Researcher: The target is a ChrR-like cupin domain-containing protein from Pseudomonadota: MERIFRAYEELEFAPLAEGSPVQASLLWGNPETGPAAVFVKFPEGFVEPFHSHSSTYHAVVIRGSFSSKTPDDESSGHDVYGPGSTIVQPGGQIHAELNASDGEAVALVVFDGPVDFVPAD

The starting binder is a nanobody: EVQLVESGGGLVQPGGSLTLSCAASGFTSPFAQDAWYRQAPGKKRELVAAISQGGLTIYMDSVKGRFTISRDNAKNSVYLQMNSLRAEDTAVYYCARITVLGADFVSWGQGTLVTVSS

Predicted starting complex, target first:
């Protein structure tokens, strides 16, 4: 493994899929097998549906701000977390993050295992 | 552009088996996950099973032990093996591809009808 420096401005963000408003930049690892570290960029006004992941992730807010909702707490989603804030999201736990800033928001998300999506409808 | 084409639906008796296939073309991504959803008349579309790019599987409770989701990465295809079929499994089955971050649905197939009737 070589020593690598990249300025934030040199990172390449790409949509997760054609038409997706969410962008990502894979920093290291492999999302298929884990672990994986990704910058995730939410556009202004983006709100996730309720879901969980099988793997735990640890995250740090890089730019903008985020809020988080849980289905059991109707008052959730009002606390706002700016740059430097840390998040531990256990695998199996239902949540929905939202961009709480004017403009784009970016978080570093580090999954400790394979990345999946478990809908909670 | 991603296109998903389902096949393998049909009429089957209770206790029977079917294999659904979903052929995908175009877009591939390590951030994509494939799933089977179904919609019975008068009901909303519901997740049946999902499989991540790394092979993690998710099943709704009522199909656990009876249905098996799998993928063949070389063929860009996803399968649903349905065993011990029941009348309540009657539905249009849809293949879907979603992102694992941000939770966007990327593509839906047109659906394949499964009818379980004696």
């Amino acid at each position: 493994m070589e020593r690598i420096f990249r300025a934030y401005e040199e990172l390449e963000f790409a949509p997760l899929a054609e038409g997706s408003p969410v962008q990502a930049s894979l920093l290291w690892g492999n999302p298929e097998t884990g672990p994986a570290a990704v910058f995730v960029k939410f556009p202004e006004g983006f709100v996730e549906p309720f879901h969980s992941h099988s793997s735990t992730y640890h995250a740090v807010v890089i730019r903008g701000s985020f809020s988080s909702k849980t289905p059991d707490d109707e008052s959730s989603g009002h606390d706002v977390y700016g740059p430097g804030s840390t998040i531990v999201q256990p695998g199996g736990q239902i949540h929905a993050e939202l961009n709480a800033s004017d403009g784009e928001a970016v978080a570093l998300v580090v999954f400790d295992g394979p990345v999946d999506f478990v809908p909670a409808d | 552009e991603v296109q998903l084409v389902e096949s393998g639906g049909g009429l089957v008796q209770p206790g029977g088996s079917l294999t659904l296939s979903c052929a995908a073309s175009g877009f591939t991504s390590p951030f994509a996950q494939d799933a089977w959803y179904r919609q019975a008349p008068g009901k909303k579309r519901e997740l049946v099973a999902a499989i991540s790019q790394g092979g993690l599987t998710i099943y709704m409770d009522s199909v656990k032990g009876r249905f098996t989701i799998s993928r063949d990465n070389a063929k860009n295809s996803v399968y649903l093996q349905m065993n011990s079929l029941r009348a309540e499994d009657t539905a249009v089955y849809y293949c879907a591809r979603i992102t694992v971050l941000g939770a966007d649905f990327v593509s839906w197939g047109q659906g394949t009808l499964v009818t379980v009737s004696s």

How does it sit?

Modeller: Every structure and outcome here is computed, with each substitution's effect inferred from a predicted interface rather than measured. Numbering is sequential along each chain, with no antibody scheme.

In CDR1, Phe31 rests against target Leu16, Leu26, Pro31 and Val38, and Gln33 hydrogen-bonds to the backbone of target Phe117. CDR2 faces the target's acidic Glu32 and Asp116. CDR3 covers largely nonpolar surface, including target Leu16, Phe111, Val115 and Phe117. This design is our first incumbent, the best so far, on which the next variant is built.

Researcher: Binder Ala32 has no steady contact, and Gln53 lies against target Glu32. Is the Ala32Leu, Gln53Arg variant predicted to be the better binder?

Modeller: Yes, it is predicted better, and both substitutions carry forward. Leu32 grazes target Leu16 and Ala17, while Arg53 adds a salt bridge to target Glu32. Charge pairing plausibly helps, though the leucine may contribute.

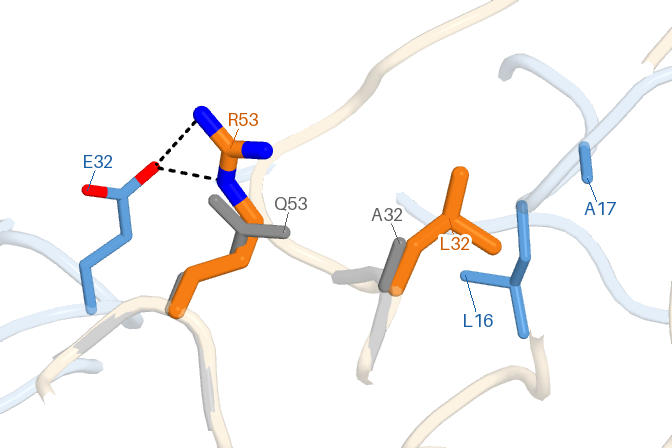
Gln53Arg and Ala32Leu beside target Leu16, Ala17 and Glu32, with old side chains gray, new ones orange and target residues blue. Dashes in these pictures mark polar contacts in a single prediction; the text counts only contacts that most of the models share.

Researcher: Binder Ser52 touches target Asp116, and Phe105 has no consistent partner. Would you expect Ser52Asn with Phe105Tyr to destabilise the complex?

Modeller: No, the complex is likely stabilised, making this the incumbent. Asn52 hydrogen-bonds to the backbone of target Glu32 and Val115, and Tyr105 brushes target Phe117 and Pro119. The longer amide may help by bridging target loops, but its effect isn't isolated.

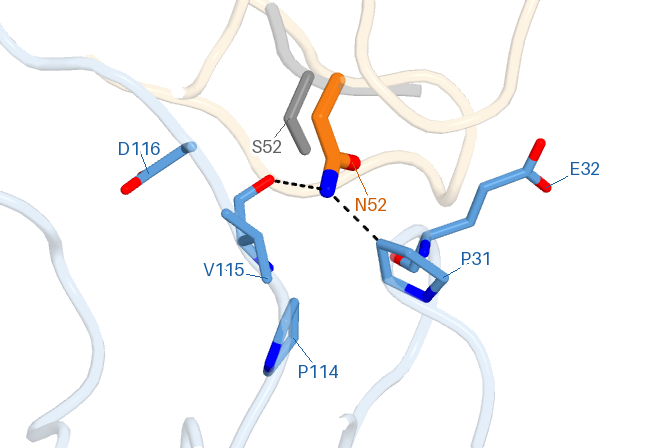
Ser52Asn with target Glu32, Val115 and Asp116.

Researcher: Binder Ile58 now lies against target Asp116 and Val118. Does Ile58Asp reduce the binder's hold?

Modeller: Yes, the predicted hold is reduced, so isoleucine stays. Asp58 still meets target Val118 but loses Asp116. A carboxylate probably suits neither a nonpolar neighbour nor another acid.

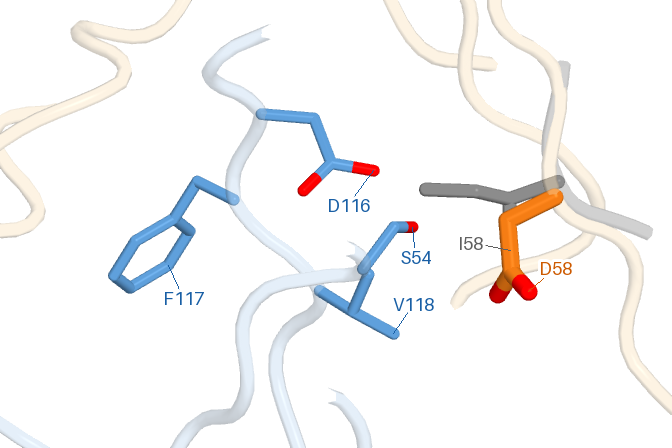
Ile58Asp with target Asp116 and Val118.

Researcher: Binder Leu56 contacts target Pro114 and Asp116, and Ala103 contacts target Pro49 and Phe117. How does Leu56His with Ala103Tyr compare with the incumbent in affinity?

Modeller: It is predicted to outperform the incumbent, and replaces it. Both positions keep their partners, and His56 adds a hydrogen bond to target Asp116, although binder Asn52 loses its bond to target Val115. A polar partner for the aspartate could explain the gain, but the tyrosine's share is unknown.

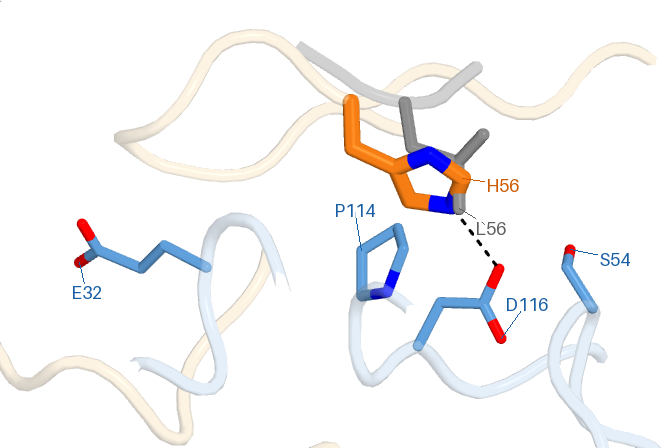
Leu56His with target Pro114 and Asp116.

Researcher: Tyr103Gly removes that ring from target Pro49 and Phe117. Would ordering it give me a better binder?

Modeller: Yes, a better binder is predicted, so glycine is kept. Gly103 only skims target Phe117. Binder Ser29 also loses its hydrogen bond to target Leu16, and Ile98 its contact with target Phe117. These losses don't explain the improvement; relief of crowding or loop strain is one possibility.

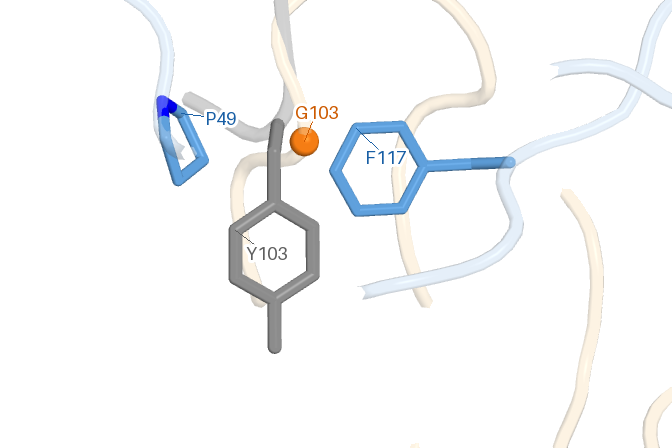
Tyr103Gly with target Pro49 and Phe117.

Researcher: Binder Asn52 bonds to the backbone of target Glu32, and Leu101 nestles among target Leu16, Phe111 and Val115. Is Asn52Arg with Leu101Lys predicted to bind better?

Modeller: No, it is predicted far worse, and the incumbent stands. The variant has no reliable placement from which to read contacts. Lysine may put charge into a hydrophobic patch, and arginine may be too long for the asparagine's site.

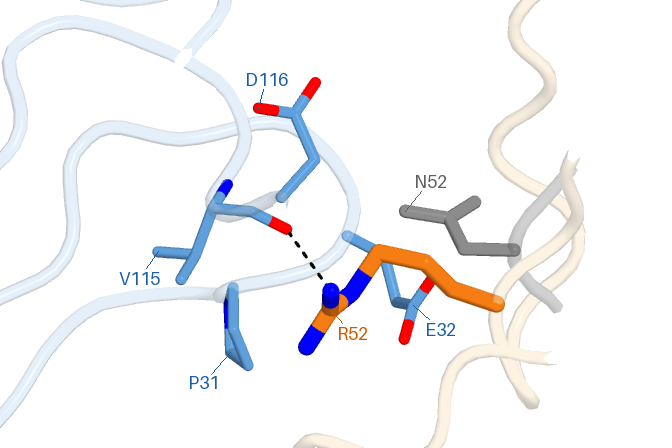
Asn52Arg with target Glu32, Val115 and Asp116.

Researcher: Binder Ile58 touches target Asp116 and Val118, while Asp104 hydrogen-bonds to target Ser20 and touches Pro21. Would you expect Ile58Leu with Asp104Tyr to destabilise the complex?

Modeller: No, stability likely stays about the same, and neither is adopted. Leu58 keeps the same partners. Tyr104 lies along target Gly19, Ser20 and Pro21 without the hydrogen bond, and binder Leu101 loses target Leu16. Added surface contact may offset those losses.

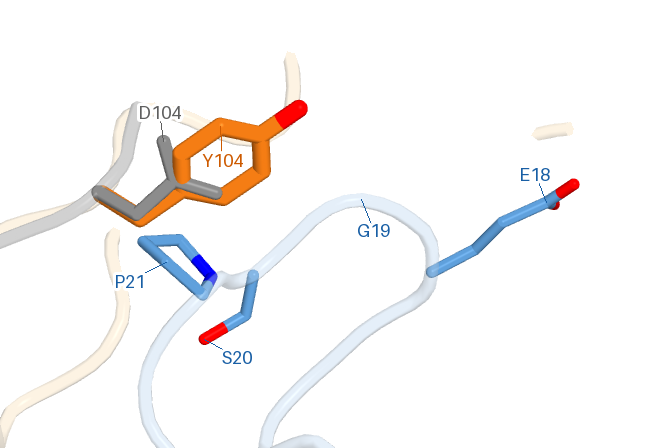
Asp104Tyr with target Gly19, Ser20 and Pro21.

Researcher: Binder Gln33 leans on target Phe117 and bonds to its backbone, while Gly54 just reaches target Glu32. Does Gln33His with Gly54Lys loosen the hold?

Modeller: Yes, the predicted hold is greatly reduced, with no dependable binding pose, so both are dropped. Histidine may fail to reproduce glutamine's hydrogen-bond geometry, or lysine may crowd a turn suited to glycine.

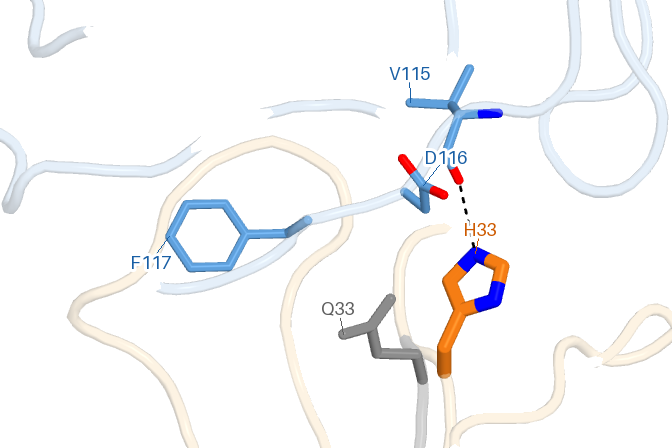
Gln33His with target Val115, Asp116 and Phe117.

Researcher: Binder Phe31 now sits among target Leu16, Ala24, Pro31 and Val38, and Asn52 bonds to target Glu32. How does Phe31Val with Asn52Val compare in affinity?

Modeller: Its predicted affinity falls far short of the incumbent's, and its position on the target is uncertain. Valine would fill less of the phenylalanine's hydrophobic site, and it lacks asparagine's hydrogen-bonding side chain. Either could matter, and neither is kept.

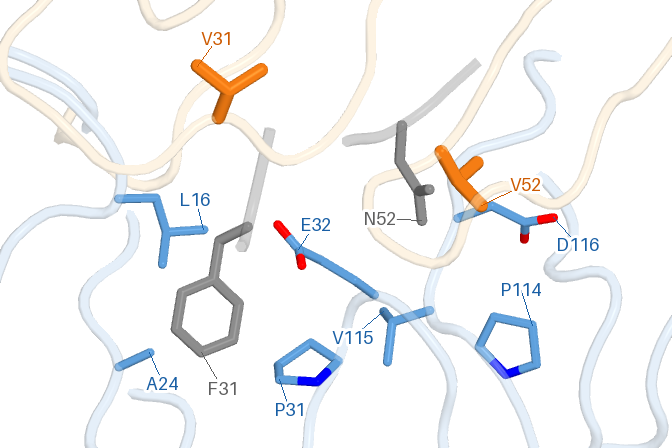
Asn52Val and Phe31Val, laid onto the earlier design's pose, with target Leu16, Ala24, Pro31 and Glu32.

Researcher: Binder Phe27 rests on target Ala17, and Gly103 skims target Phe117. Would ordering Phe27Leu with Gly103Arg give me a better binder?

Modeller: No, a far worse binder is predicted, so the incumbent remains. Leu27 has no steady contact, and binder Val106 also loses target Ala17. Arg103 reaches target Pro49 and Phe117 and forms a salt bridge with Asp121. Uncovering Ala17 or restoring bulk at binder position 103 may outweigh that bridge.

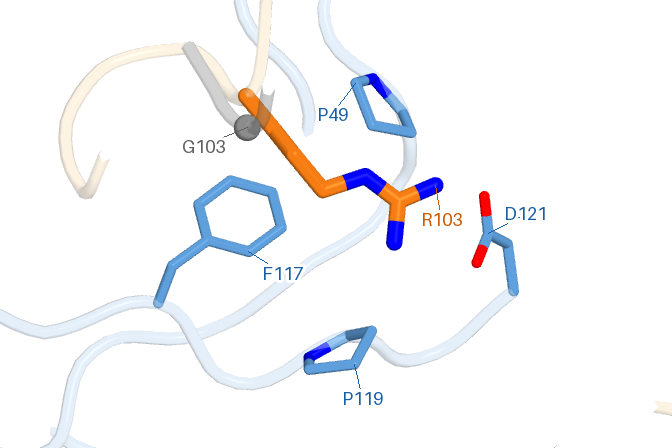
Gly103Arg with target Pro49, Phe117 and Asp121.

Researcher: Binder Arg53 pairs with target Glu32, and Thr99 touches target Leu16. Is the Arg53Gln, Thr99Val variant predicted to be the better binder?

Modeller: No, it is predicted worse and is set aside. Both positions keep their neighbours, but the salt bridge disappears, and binder Phe31, Gln33 and Leu101 lose some contact. This fits a useful charge pair at position 53, although again another substitution accompanies the change.

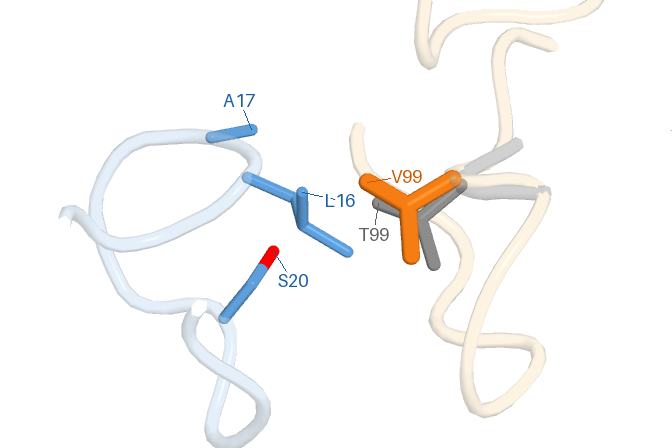
Thr99Val with target Leu16, Ala17 and Ser20.

Researcher: Binder Pro30 meets target Pro31 and Glu32, while His56 touches target Pro114 and bonds to Asp116. Would you expect Pro30Glu with His56Arg to destabilise the complex?

Modeller: Yes, it is likely destabilised, so neither carries forward. Glu30 keeps proline's partners, and Arg56 gains a salt bridge to target Asp116 and a hydrogen bond to target Ser54. However, binder Leu47 loses target Pro119, and Leu101 loses target Leu16. Accommodating the pair may disturb the fit elsewhere.

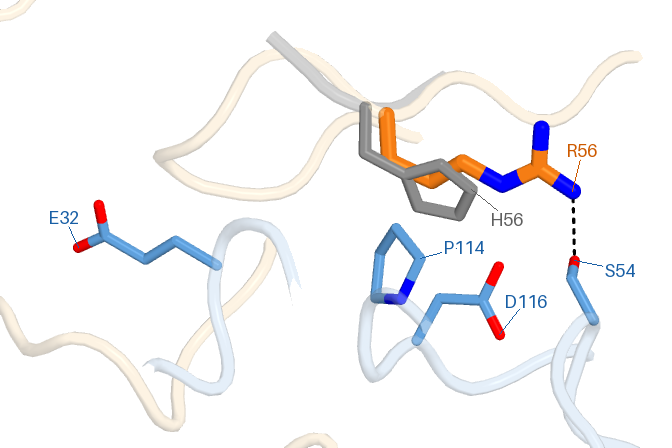
His56Arg with target Ser54, Pro114 and Asp116.

Researcher: Binder Val100 contacts target Val115 and Asp116, and Asp104 bonds to target Ser20 beside Pro21. Does Val100Leu with Asp104Leu weaken the hold?

Modeller: Yes, the modelled hold is reduced, and the incumbent stays. Leu100 keeps the same neighbours, while Leu104 spreads onto target Val22 and Phe46 but gives up the hydrogen bond. Binder Leu47 loses target Pro119, and Leu101 loses target Val115. The extra nonpolar contact apparently doesn't compensate.

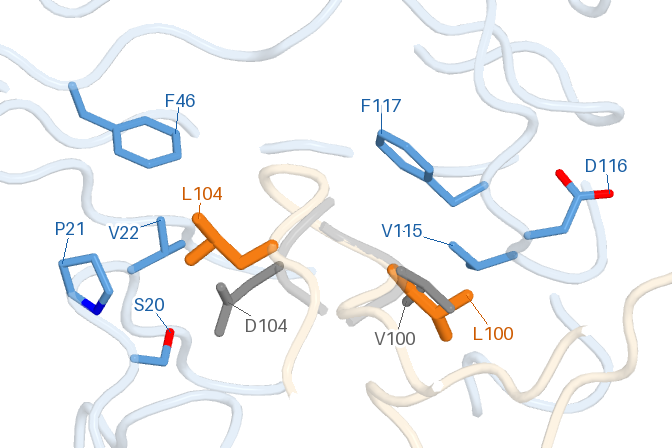
Val100Leu and Asp104Leu with target Ser20, Val22, Phe46, Val115 and Asp116.

Researcher: Binder His56 and Val100 both touch target Asp116, along with Pro114 and Val115 respectively. How does His56Pro with Val100Lys compare in affinity?

Modeller: It is predicted to fall far short of the incumbent, with no trustworthy pose, and is discarded. Proline cannot supply histidine's hydrogen bond and may distort CDR2, while lysine may fit poorly where a compact valine sits.

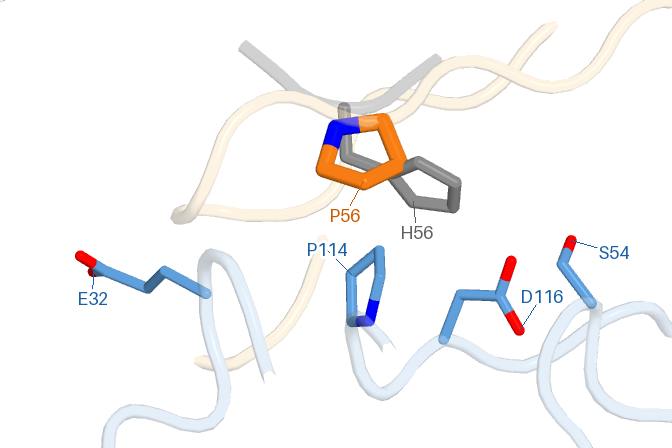
His56Pro, laid onto the earlier design's pose, with target Pro114 and Asp116.

Researcher: Binder Asn52 bonds to the backbone of target Glu32, a residue Gly54 lightly touches. Would ordering Asn52Asp with Gly54Ala improve my binder?

Modeller: No, a much worse binder is expected, so neither is retained. Ala54 settles against target Glu32, but Asp52 only grazes Glu32 and Val115. Aspartate lacks the amide's hydrogen-bond donor and may be repelled by this acidic region. Losing glycine's flexibility could also contribute.

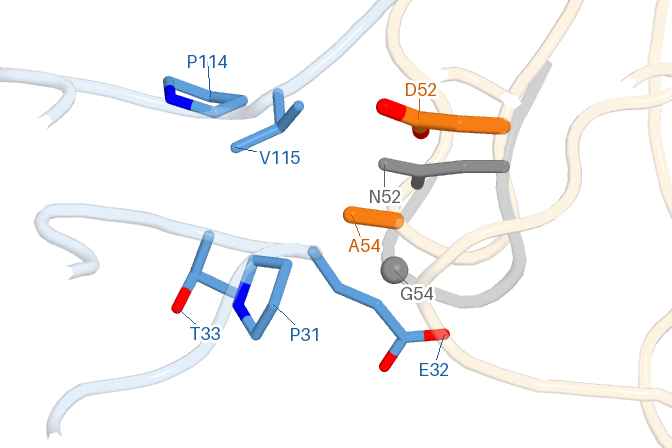
Asn52Asp and Gly54Ala with target Glu32 and Val115.

Researcher: Binder Thr28 has no lasting contact, and Pro30 meets target Pro31 and Glu32. Is Thr28Ile with Pro30Glu predicted to bind better?

Modeller: No, it is predicted comparable, leaving the incumbent in place. Ile28 finds no steady partner, and Glu30 preserves proline's contacts. This tolerance suggests, without proving, that His56Arg is the costlier half of the earlier Pro30Glu variant.

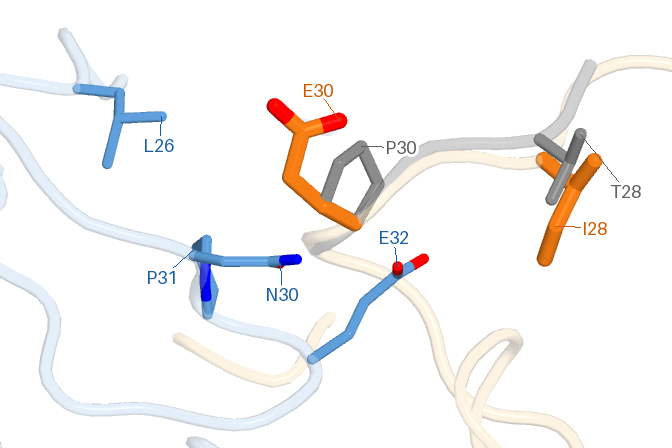
Pro30Glu and Thr28Ile with target Pro31 and Glu32.

Researcher: Binder Ser29 brushes target Leu16 and Glu32, while Phe31 contacts target Leu16, Ala24, Pro31 and Val38. Would you expect Ser29Tyr with Phe31Leu to destabilise the complex?

Modeller: Yes, it is likely destabilised, and both are dropped. Tyr29 rests on target Leu16, but Leu31 no longer reaches target Ala24 or Val38. Binder Phe27 and Pro30 also lose contacts. Leucine is probably too small to reach the target's strands, though the tyrosine could be shifting CDR1.

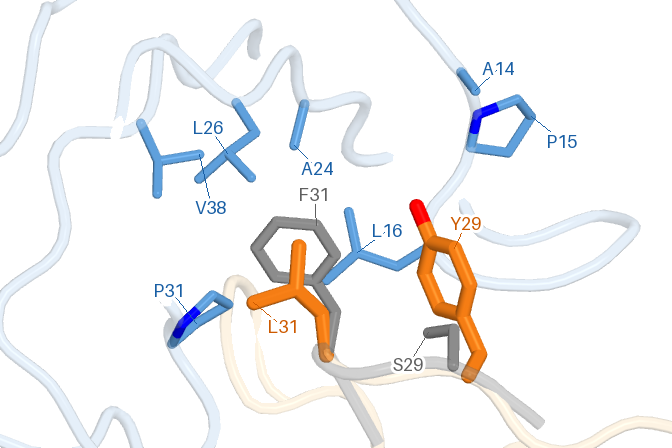
Phe31Leu and Ser29Tyr with target Leu16, Ala24, Pro31 and Val38.

Researcher: Which design is best overall?

Modeller: The one carrying Ala32Leu, Ser52Asn, Gln53Arg, Leu56His, Ala103Gly and Phe105Tyr relative to the start. It is predicted to bind far better than the starting design, with a confidently modelled interface.

Its sequence is: EVQLVESGGGLVQPGGSLTLSCAASGFTSPFLQDAWYRQAPGKKRELVAAINRGGHTIYMDSVKGRFTISRDNAKNSVYLQMNSLRAEDTAVYYCARITVLGGDYVSWGQGTLVTVSS

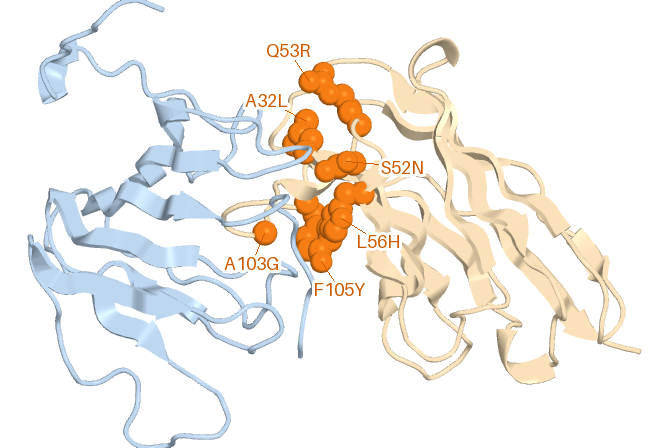
The whole final complex, with the target pale blue, the binder pale orange and side chains that differ from the start as orange spheres.

Researcher: What does this target want from a binder?

Modeller: The predictions favor hydrophobic side chains around target Leu16: binder Phe31 reaching target Ala24 and Val38, Leu101 against target Phe111 and Val115, and Phe27 over target Ala17. Along target Val115 to Val118, they favor aliphatic residues such as binder Ile58 and Val100.

They also favor well-placed polar partners: binder Gln33 and Asn52 for the backbone of target Phe117 and Glu32 respectively, Arg53 for target Glu32's charge, and His56 for target Asp116. Glycine is preferred to tyrosine at binder position 103, while positions 28 and 30 appear tolerant.

They argue against acids at binder positions 52 and 58, lysine at 100 or 101, smaller residues at 31, and replacing Gly54. Most of that rests on paired substitutions, so individual blame is uncertain. An extra salt bridge or a wider hydrophobic contact is no guarantee of better predicted binding when existing contacts are lost along the way.